# Tuning a minibinder against a DUF3253 protein

A phenylalanine stood out on one helix of the target, a DUF3253 domain-containing protein from Pleosporales, offering an aromatic surface at a site rich in acidic side chains. A 94-residue minibinder was modelled against this site, and each mutant was compared with the baseline, the best design up to that point. All structures and changes in binding came from computation, not measurement.

Target sequence: MILDHDQEEILRKHLKALLGRRPYPKTICPSEVARALDQEELDKLECYDWRDCMENVRNLCWEMRAFGVVEVLQKGEVVKAKSIDEIIGPIRVRYHPDHRRQEMM

Starting binder: NQVDILQNMLKLRQRAAEAALRRRRARGGGLSAAQEARARRLIAQVEALKRQIDRVVRRLERTPPGSPRARRLFAEFIQLYEQIVSLYRQIARV

In silico complex, binder last:
């Protein structure tokens, strides 16, 4: 599924709120973003429940990593992969330590 | 590097846009002739921008990392990236 700009902004709003409340070096799970969606937001995202949004949340996190906004981790280690297709299993996300100078993505 | 990651993201967006278009064609009534023509024009625009991205990437490869020129080329790459993303959204909703 491909999201339009307004649909992506729904996810970014929740992601930024969760990341902002999580002090470095702590992380969030992408499922925290998906579970934060209310029913109106789920409907706008064309998701039946929060699980249906998970792929889009993971892809958004990966793109934000490319812009230097977040770090993505697996098993406590910052990932170095170039393609999300190389990433198998659960990920964790946190703001990149230099993010506060780069508030726009 | 960031360019490689974003080019792989464009591949994912392309696959999603193509899948969305196939679903539109399969729904009752399919696409009108006007919608098909618009989709072809948008796809042609994406292909033109991909050629421009290839040129920018090749220039980046020949430019010292961190130089003012490298920063300008990366900014150009980002502008092209965002234009392609916008076009894929339009293709999906044609």
């Amino acid at each position: 599924m491909i999201l339009d700009h307004d649909q992506e902004e729904i996810l970014r709003k929740h992601l930024k709120a969760l990341l902002g409340r999580r002090p470095y070096p702590k992380t969030i799970c992408p499922s925290e973003v998906a579970r934060a969606l209310d029913q109106e937001e789920l409907d706008k995202l064309e998701c039946y429940d929060w699980r249906d949004c998970m792929e889009n949340v993971r892809n958004l996190c990966w793109e934000m990593r490319a812009f230097g906004v977040v770090e993505v981790l697996q098993k406590g280690e910052v990932v170095k992969a170039k393609s999300i297709d190389e990433i198998i299993g659960p990920i964790r996300v946190r703001y990149h330590p230099d993010h506060r100078r780069q508030e726009m993505m | 590097n960031q360019v490689d990651i974003l080019q792989n993201m464009l591949k994912l967006r392309q696959r999603a846009a193509e899948a969305a278009l196939r679903r539109r064609r399969a729904r009752g009534g399919g696409l009108s002739a006007a919608q098909e023509a618009r989709a072809r024009r948008l796809i042609a625009q994406v292909e033109a921008l991909k050629r421009q991205i290839d040129r920018v990437v090749r220039r980046l490869e020949r430019t010292p990392p961190g130089s003012p020129r490298a920063r300008r080329l990366f900014a150009e790459f980002i502008q092209l990236y965002e234009q392609i993303v916008s076009l894929y959204r339009q293709i999906a909703r044609v």

## Mutant 1: D4Y

In simulations of the complex, D4Y bound far less favorably than the baseline. Binder Asp4, on helix 1, had formed a salt bridge with target Lys82. The mutant could not be placed reliably, perhaps because a bulky, neutral ring cannot replace that charge pairing.

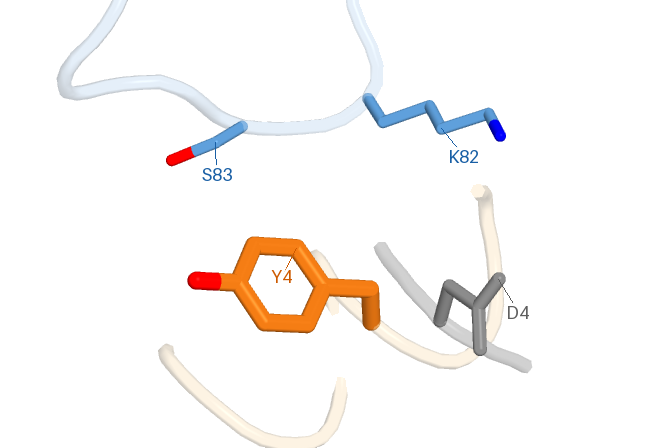
D4Y beside target Lys82 and Ser83, with the old side chain in gray, the new one in orange and target residues in blue. Only one of the repeated predictions is pictured each time, with dashes for its possible hydrogen bonds; a bond that most other predictions lack is treated as absent in the text.

## Mutant 2: L6Y

Against the baseline, L6Y was predicted to bind much more weakly. Binder Leu6, on helix 1, had rested against target Ala66 and Phe67. Tyrosine gave no dependable model of the complex, and its polar hydroxyl may have suited this greasy patch poorly.

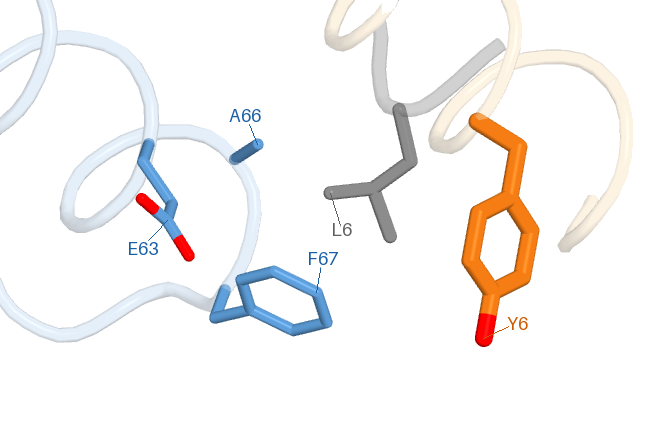
L6Y with target Glu63, Ala66 and Phe67.

## Mutant 3: L6F

Predicted binding was preserved under L6F. Phenylalanine met target Ala66 and Phe67, as leucine had, which suggested that tyrosine's problem was its hydroxyl more than its ring. The baseline kept Leu6.

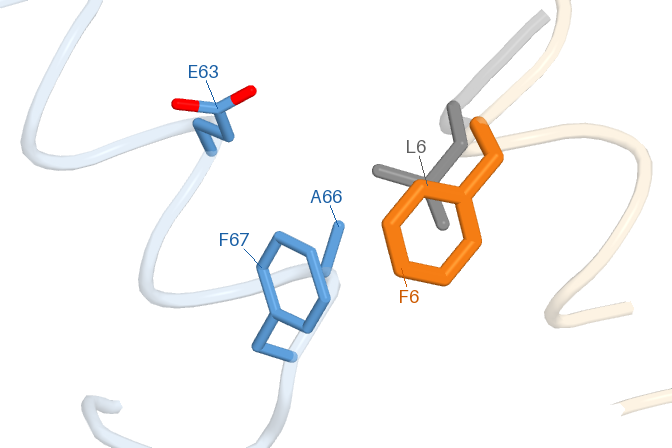
L6F with target Glu63, Ala66 and Phe67.

## Mutant 4: Y88W

With Y88W, computed binding came out weaker than for the baseline. Binder Tyr88, on helix 3, had only grazed target Ile2, and the mutant's placement was uncertain. So slight a contact did not explain the loss.

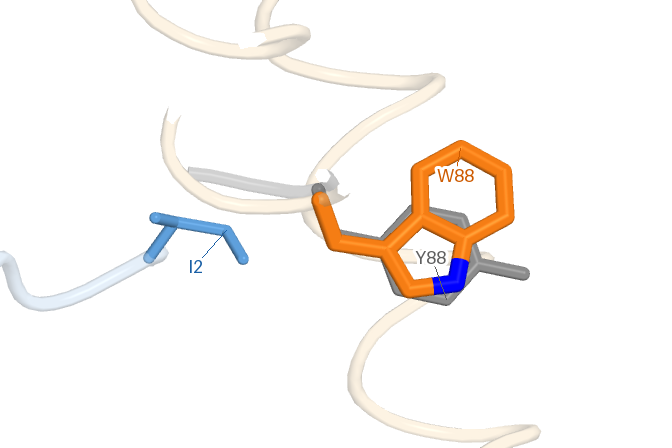
Y88W near target Ile2.

## Mutant 5: Y81K

Y81K hurt predicted binding badly. Binder Tyr81, on helix 3, had hydrogen-bonded to target Glu63 while leaning on target Phe67. No reliable arrangement emerged with lysine, which could in principle pair with glutamate but probably made a poor substitute for the ring.

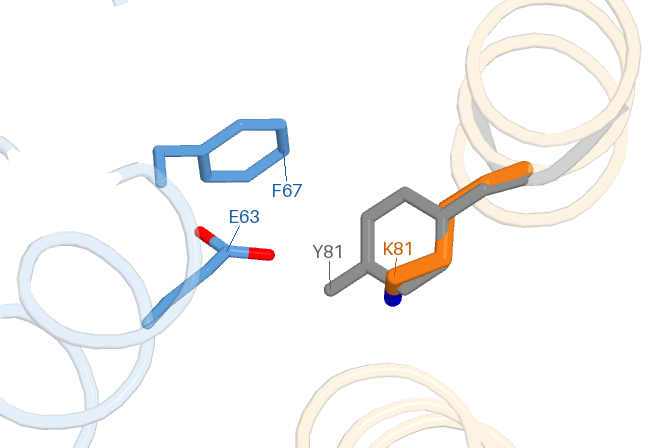
Y81K laid onto the earlier design's pose, with target Glu63 and Phe67.

## Mutant 6: M9R

Under M9R, the modelled interface became far weaker. Binder Met9, on helix 1, had lain against target Trp62 and Glu63. The mutant had no convincing placement, and arginine may have been too long and polar for this space, even with a glutamate nearby.

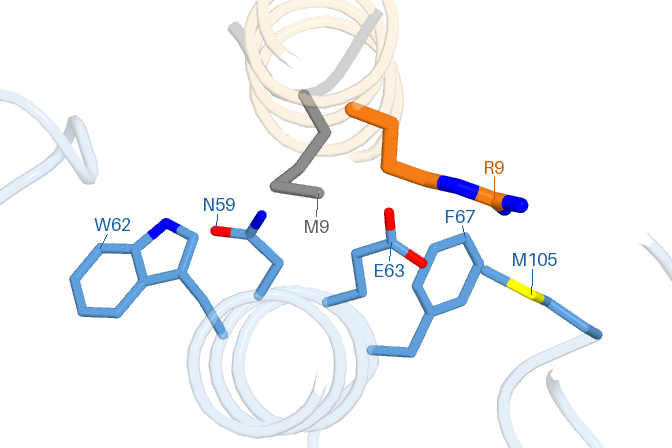
M9R among target Asn59, Trp62, Glu63 and Phe67.

## Mutant 7: R93K

In simulations, R93K bound about as favorably as the baseline. Binder Arg93, on helix 3, had pressed against target Asp4, formed a salt bridge with it and hydrogen-bonded to target Gln7. Lysine kept only the salt bridge, so positive charge seemed to be the main requirement. Arg93 stayed.

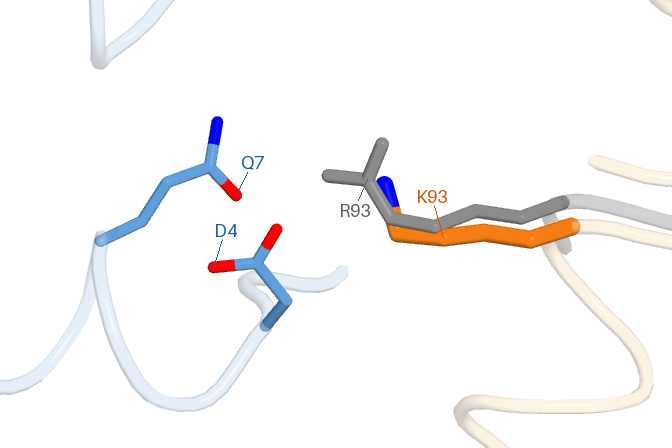
R93K with target Asp4 and Gln7.

## Mutant 8: R89H

Compared with the baseline, R89H gave far weaker predicted binding. Binder Arg89, on helix 3, had engaged the target through a hydrogen bond to the Leu3 backbone, packing against Asp4 and a salt bridge with Glu8. Histidine is shorter and mostly neutral, but the model was too uncertain to show what it did in their place.

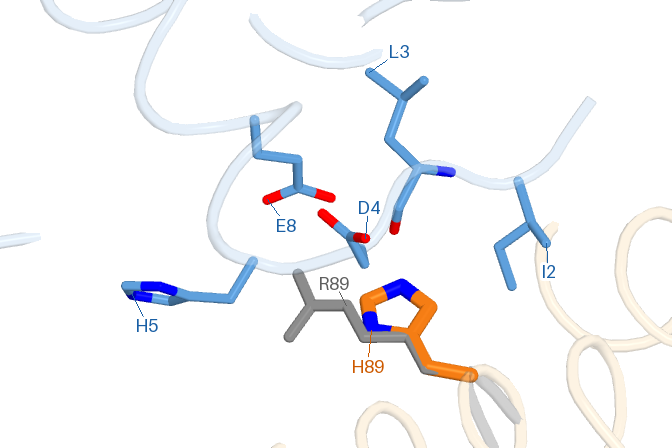
R89H laid onto the earlier design's pose, with target Leu3, Asp4, His5 and Glu8.

## Mutant 9: R89F

Computed binding was impaired under R89F, and the complex could not be modelled with confidence. Phenylalanine cannot make arginine's hydrogen bond to target Leu3 or its salt bridge with target Glu8, a plausible reason for the drop. The starting design remained the baseline.

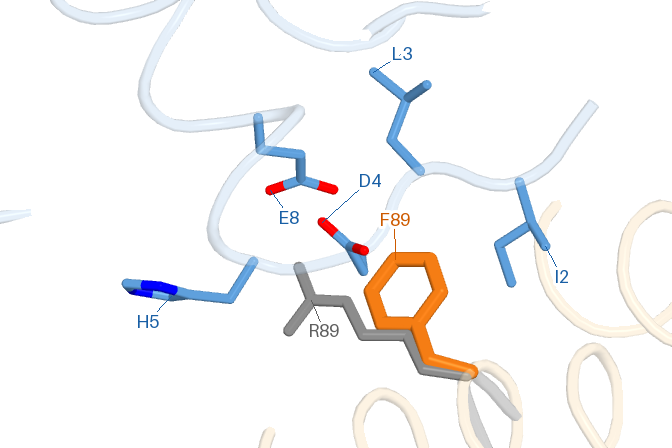
R89F laid onto the earlier design's pose, with target Leu3, Asp4, His5 and Glu8.

## Mutant 10: M9V

With M9V, predicted binding came out stronger than for the baseline. Methionine had touched target Trp62 and Glu63, whereas valine met only Glu63, so the contacts alone did not explain the gain. Taken with M9R, the result suggested that a compact side chain fitted this part of helix 1 better than a long one. M9V was carried forward.

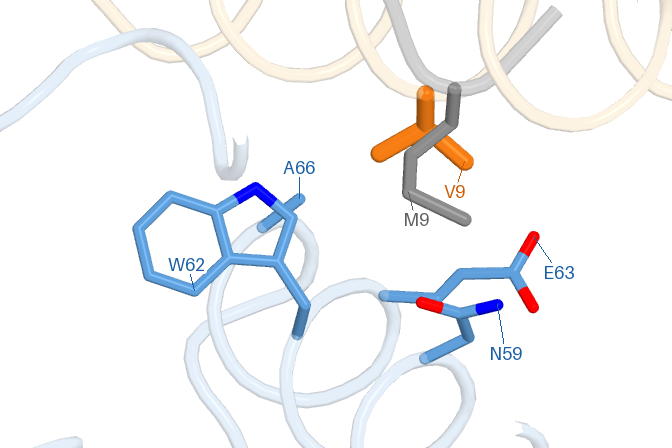
M9V among target Asn59, Trp62, Glu63 and Ala66.

## Mutant 11: N8D

N8D hurt computed binding relative to the new baseline. Binder Asn8, on helix 1, had hydrogen-bonded to the backbone of target Lys82 and nestled against that residue and Ser83. Aspartate still touched Ser83, but its hydrogen bonds went to target Trp62, Ser83 and the Ile84 backbone.

Elsewhere, binder Ile5 and Ala92 lost contact with target Lys82 and Ile2, respectively, while binder Gln2 and Arg89 gained packing against target Ala66 and Ile2. The new contacts apparently did not make up for an amide that could donate a hydrogen bond to the Lys82 backbone.

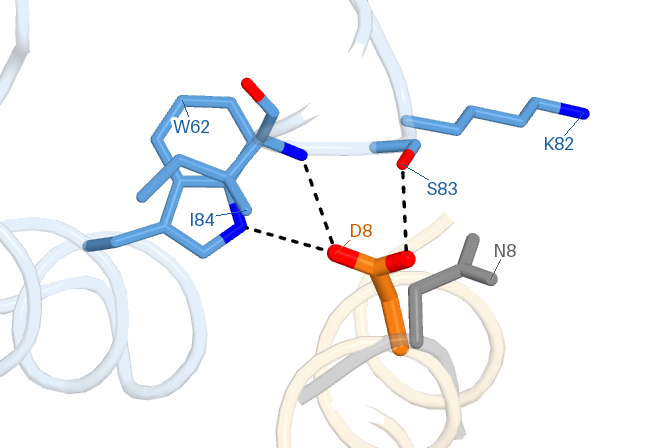
N8D with target Trp62, Lys82, Ser83 and Ile84.

## Mutant 12: N8A

Under N8A, the interface was predicted to become much weaker. Alanine removed the amide that had bonded to the backbone of target Lys82, and the binder's position became uncertain. That bond may have helped hold helix 1 against the target's loop.

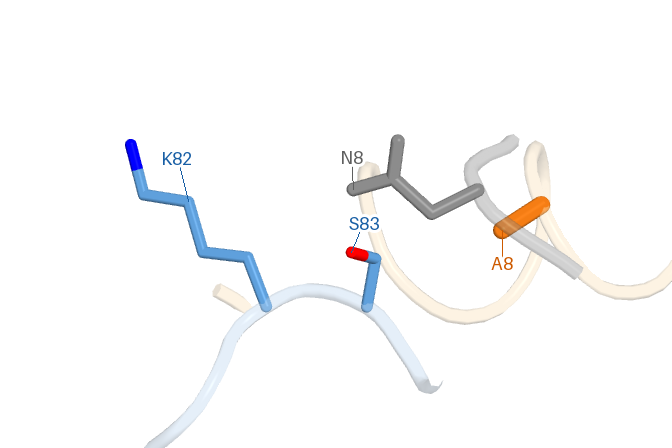
N8A beside target Lys82 and Ser83.

## Mutant 13: Q2M

In simulations, Q2M bound far less favorably than the baseline. Binder Gln2, at the start of helix 1, had hydrogen-bonded to the backbone of target Ala66. Methionine is similar in size but cannot donate that bond, which may be why no trustworthy complex emerged.

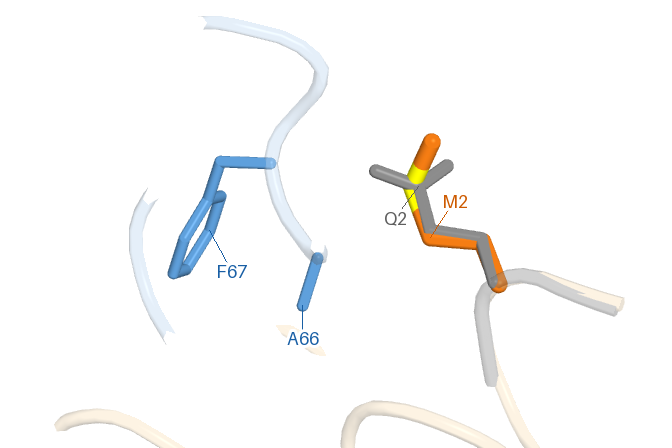
Q2M beside target Ala66 and Phe67.

## Mutant 14: D4F

Set against the baseline, D4F was much weaker in predicted binding. Like tyrosine, phenylalanine removed the charge that had paired binder Asp4 with target Lys82 and left the placement in doubt. The lost salt bridge was a likely cause, although both rings also added bulk.

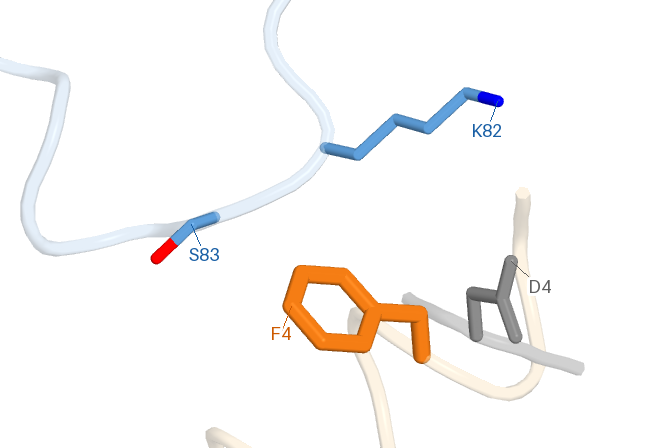
D4F beside target Lys82 and Ser83.

## Mutant 15: L6F

Modelled binding was again preserved under L6F, now alongside Val9. The ring kept leucine's contacts with target Ala66 and Phe67. Binder Arg89 picked up target His5 and binder Asn8 slipped away from target Ser83, with no clear net effect. Leu6 stayed in the baseline.

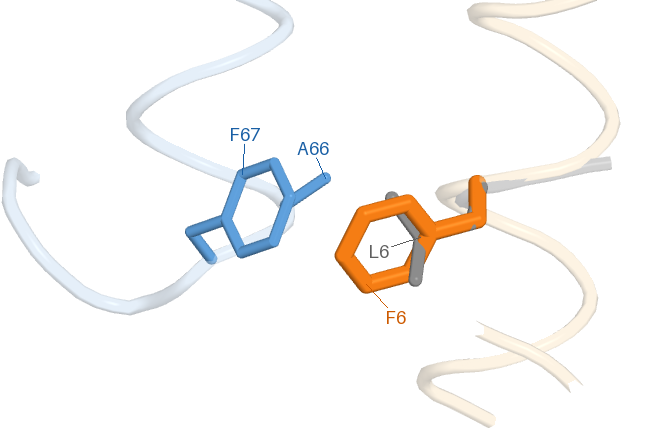
L6F with target Ala66 and Phe67.

## Mutant 16: R89H

With R89H, computed binding came out far stronger than for the baseline. Arginine's hydrogen bond to target Leu3 and salt bridge with target Glu8 gave way to a ring that lay against target Asp4, His5 and Glu8 and hydrogen-bonded to Glu8. Binder Ala92 also gained contact with target Leu3 and Asp4, as though the shorter side chain let helix 3 settle closer.

The same mutation had fared very poorly in mutant 8, and the only sequence difference was M9V. Histidine's predicted benefit therefore depended on a residue in another helix, perhaps because valine changed how the binder sat. R89H joined M9V in the baseline.

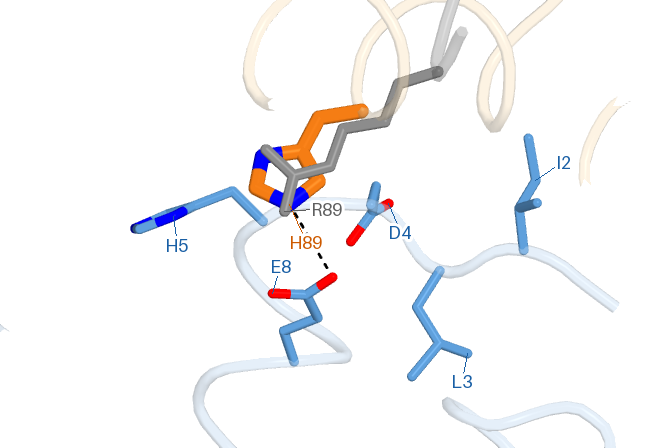
R89H with target Ile2, Leu3, Asp4, His5 and Glu8.

## Mutant 17: N8A

Evaluated on this baseline, N8A again hurt predicted binding severely. This time the contacts could be read: alanine touched target Ser83, and binder Tyr88 gained packing against target Ile2. The hydrogen bond to the target's Lys82 backbone was gone, further supporting its importance.

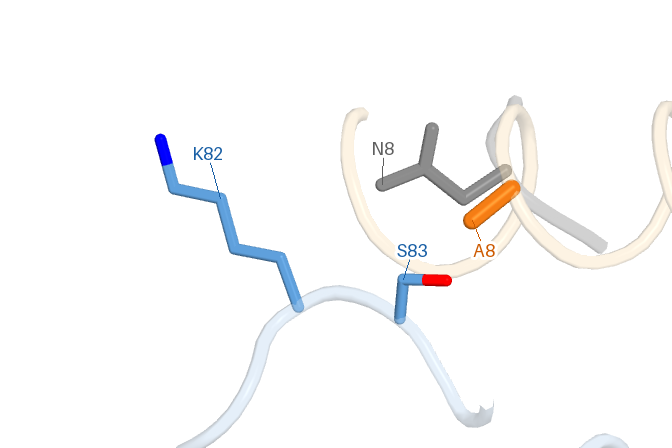
N8A with target Lys82 and Ser83.

## Mutant 18: A16N

Under A16N, the modelled interface became stronger. Binder Ala16, on helix 1, had only brushed target Ile2, and asparagine made similarly faint contact with target Ile2, Glu55 and Asn59. An amide might suit those polar neighbors, but the contacts were too slight to explain the gain. A16N was kept.

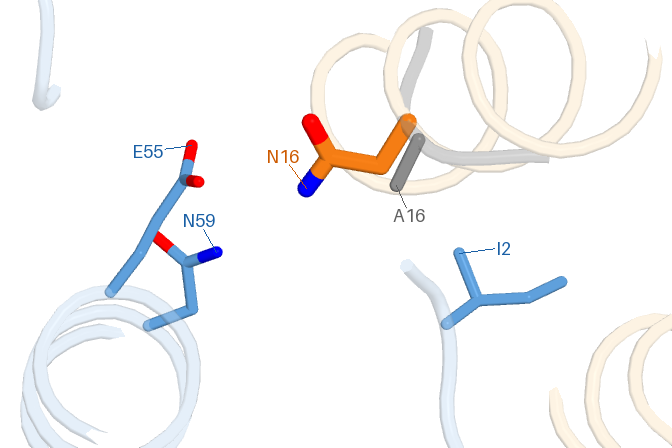
A16N near target Ile2, Glu55 and Asn59.

## The final design

The best design of the series carried M9V/A16N/R89H. It had a confidently modelled interface and was predicted to bind far better than the starting binder.

Final sequence: NQVDILQNVLKLRQRNAEAALRRRRARGGGLSAAQEARARRLIAQVEALKRQIDRVVRRLERTPPGSPRARRLFAEFIQLYEQIVSLYHQIARV

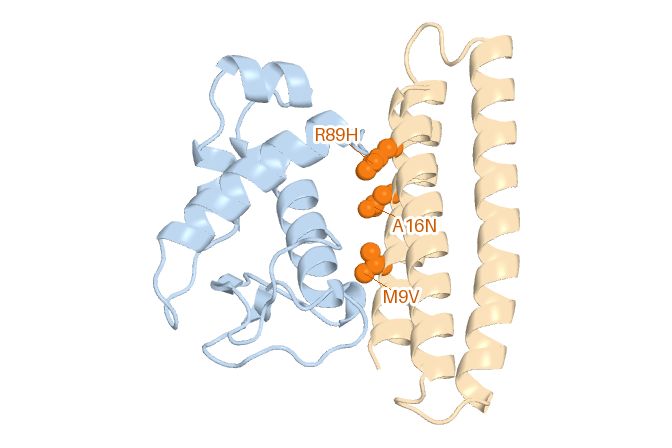
The whole final complex, with the target in pale blue, the binder in pale orange and the M9V/A16N/R89H side chains as orange spheres.

## What this target wants from a binder

On helix 1, the predictions favored specific polar partners: binder Gln2 and Asn8 to donate hydrogen bonds to the target backbone at Ala66 and Lys82, and binder Asp4 to pair with the charge on target Lys82. Around target Phe67, they favored leucine or phenylalanine at binder position 6, together with binder Tyr81, which also bonded to target Glu63. Compact valine did best at binder position 9, and asparagine was preferred to alanine at 16.

Near the target's N-terminus, either arginine or lysine served at binder position 93, opposite target Asp4. Histidine was favored at binder position 89, opposite target Glu8, but only with Val9 in place, a reason to retest a rejected mutation once the baseline has changed.

The predictions argued against removing the binder's amides at 2 and 8, and against aromatic rings at 4, tyrosine at 6, arginine at 9, lysine at 81, tryptophan at 88 and phenylalanine at 89. Even at this acidic site, added positive charge appeared to be no substitute for a side chain that fitted.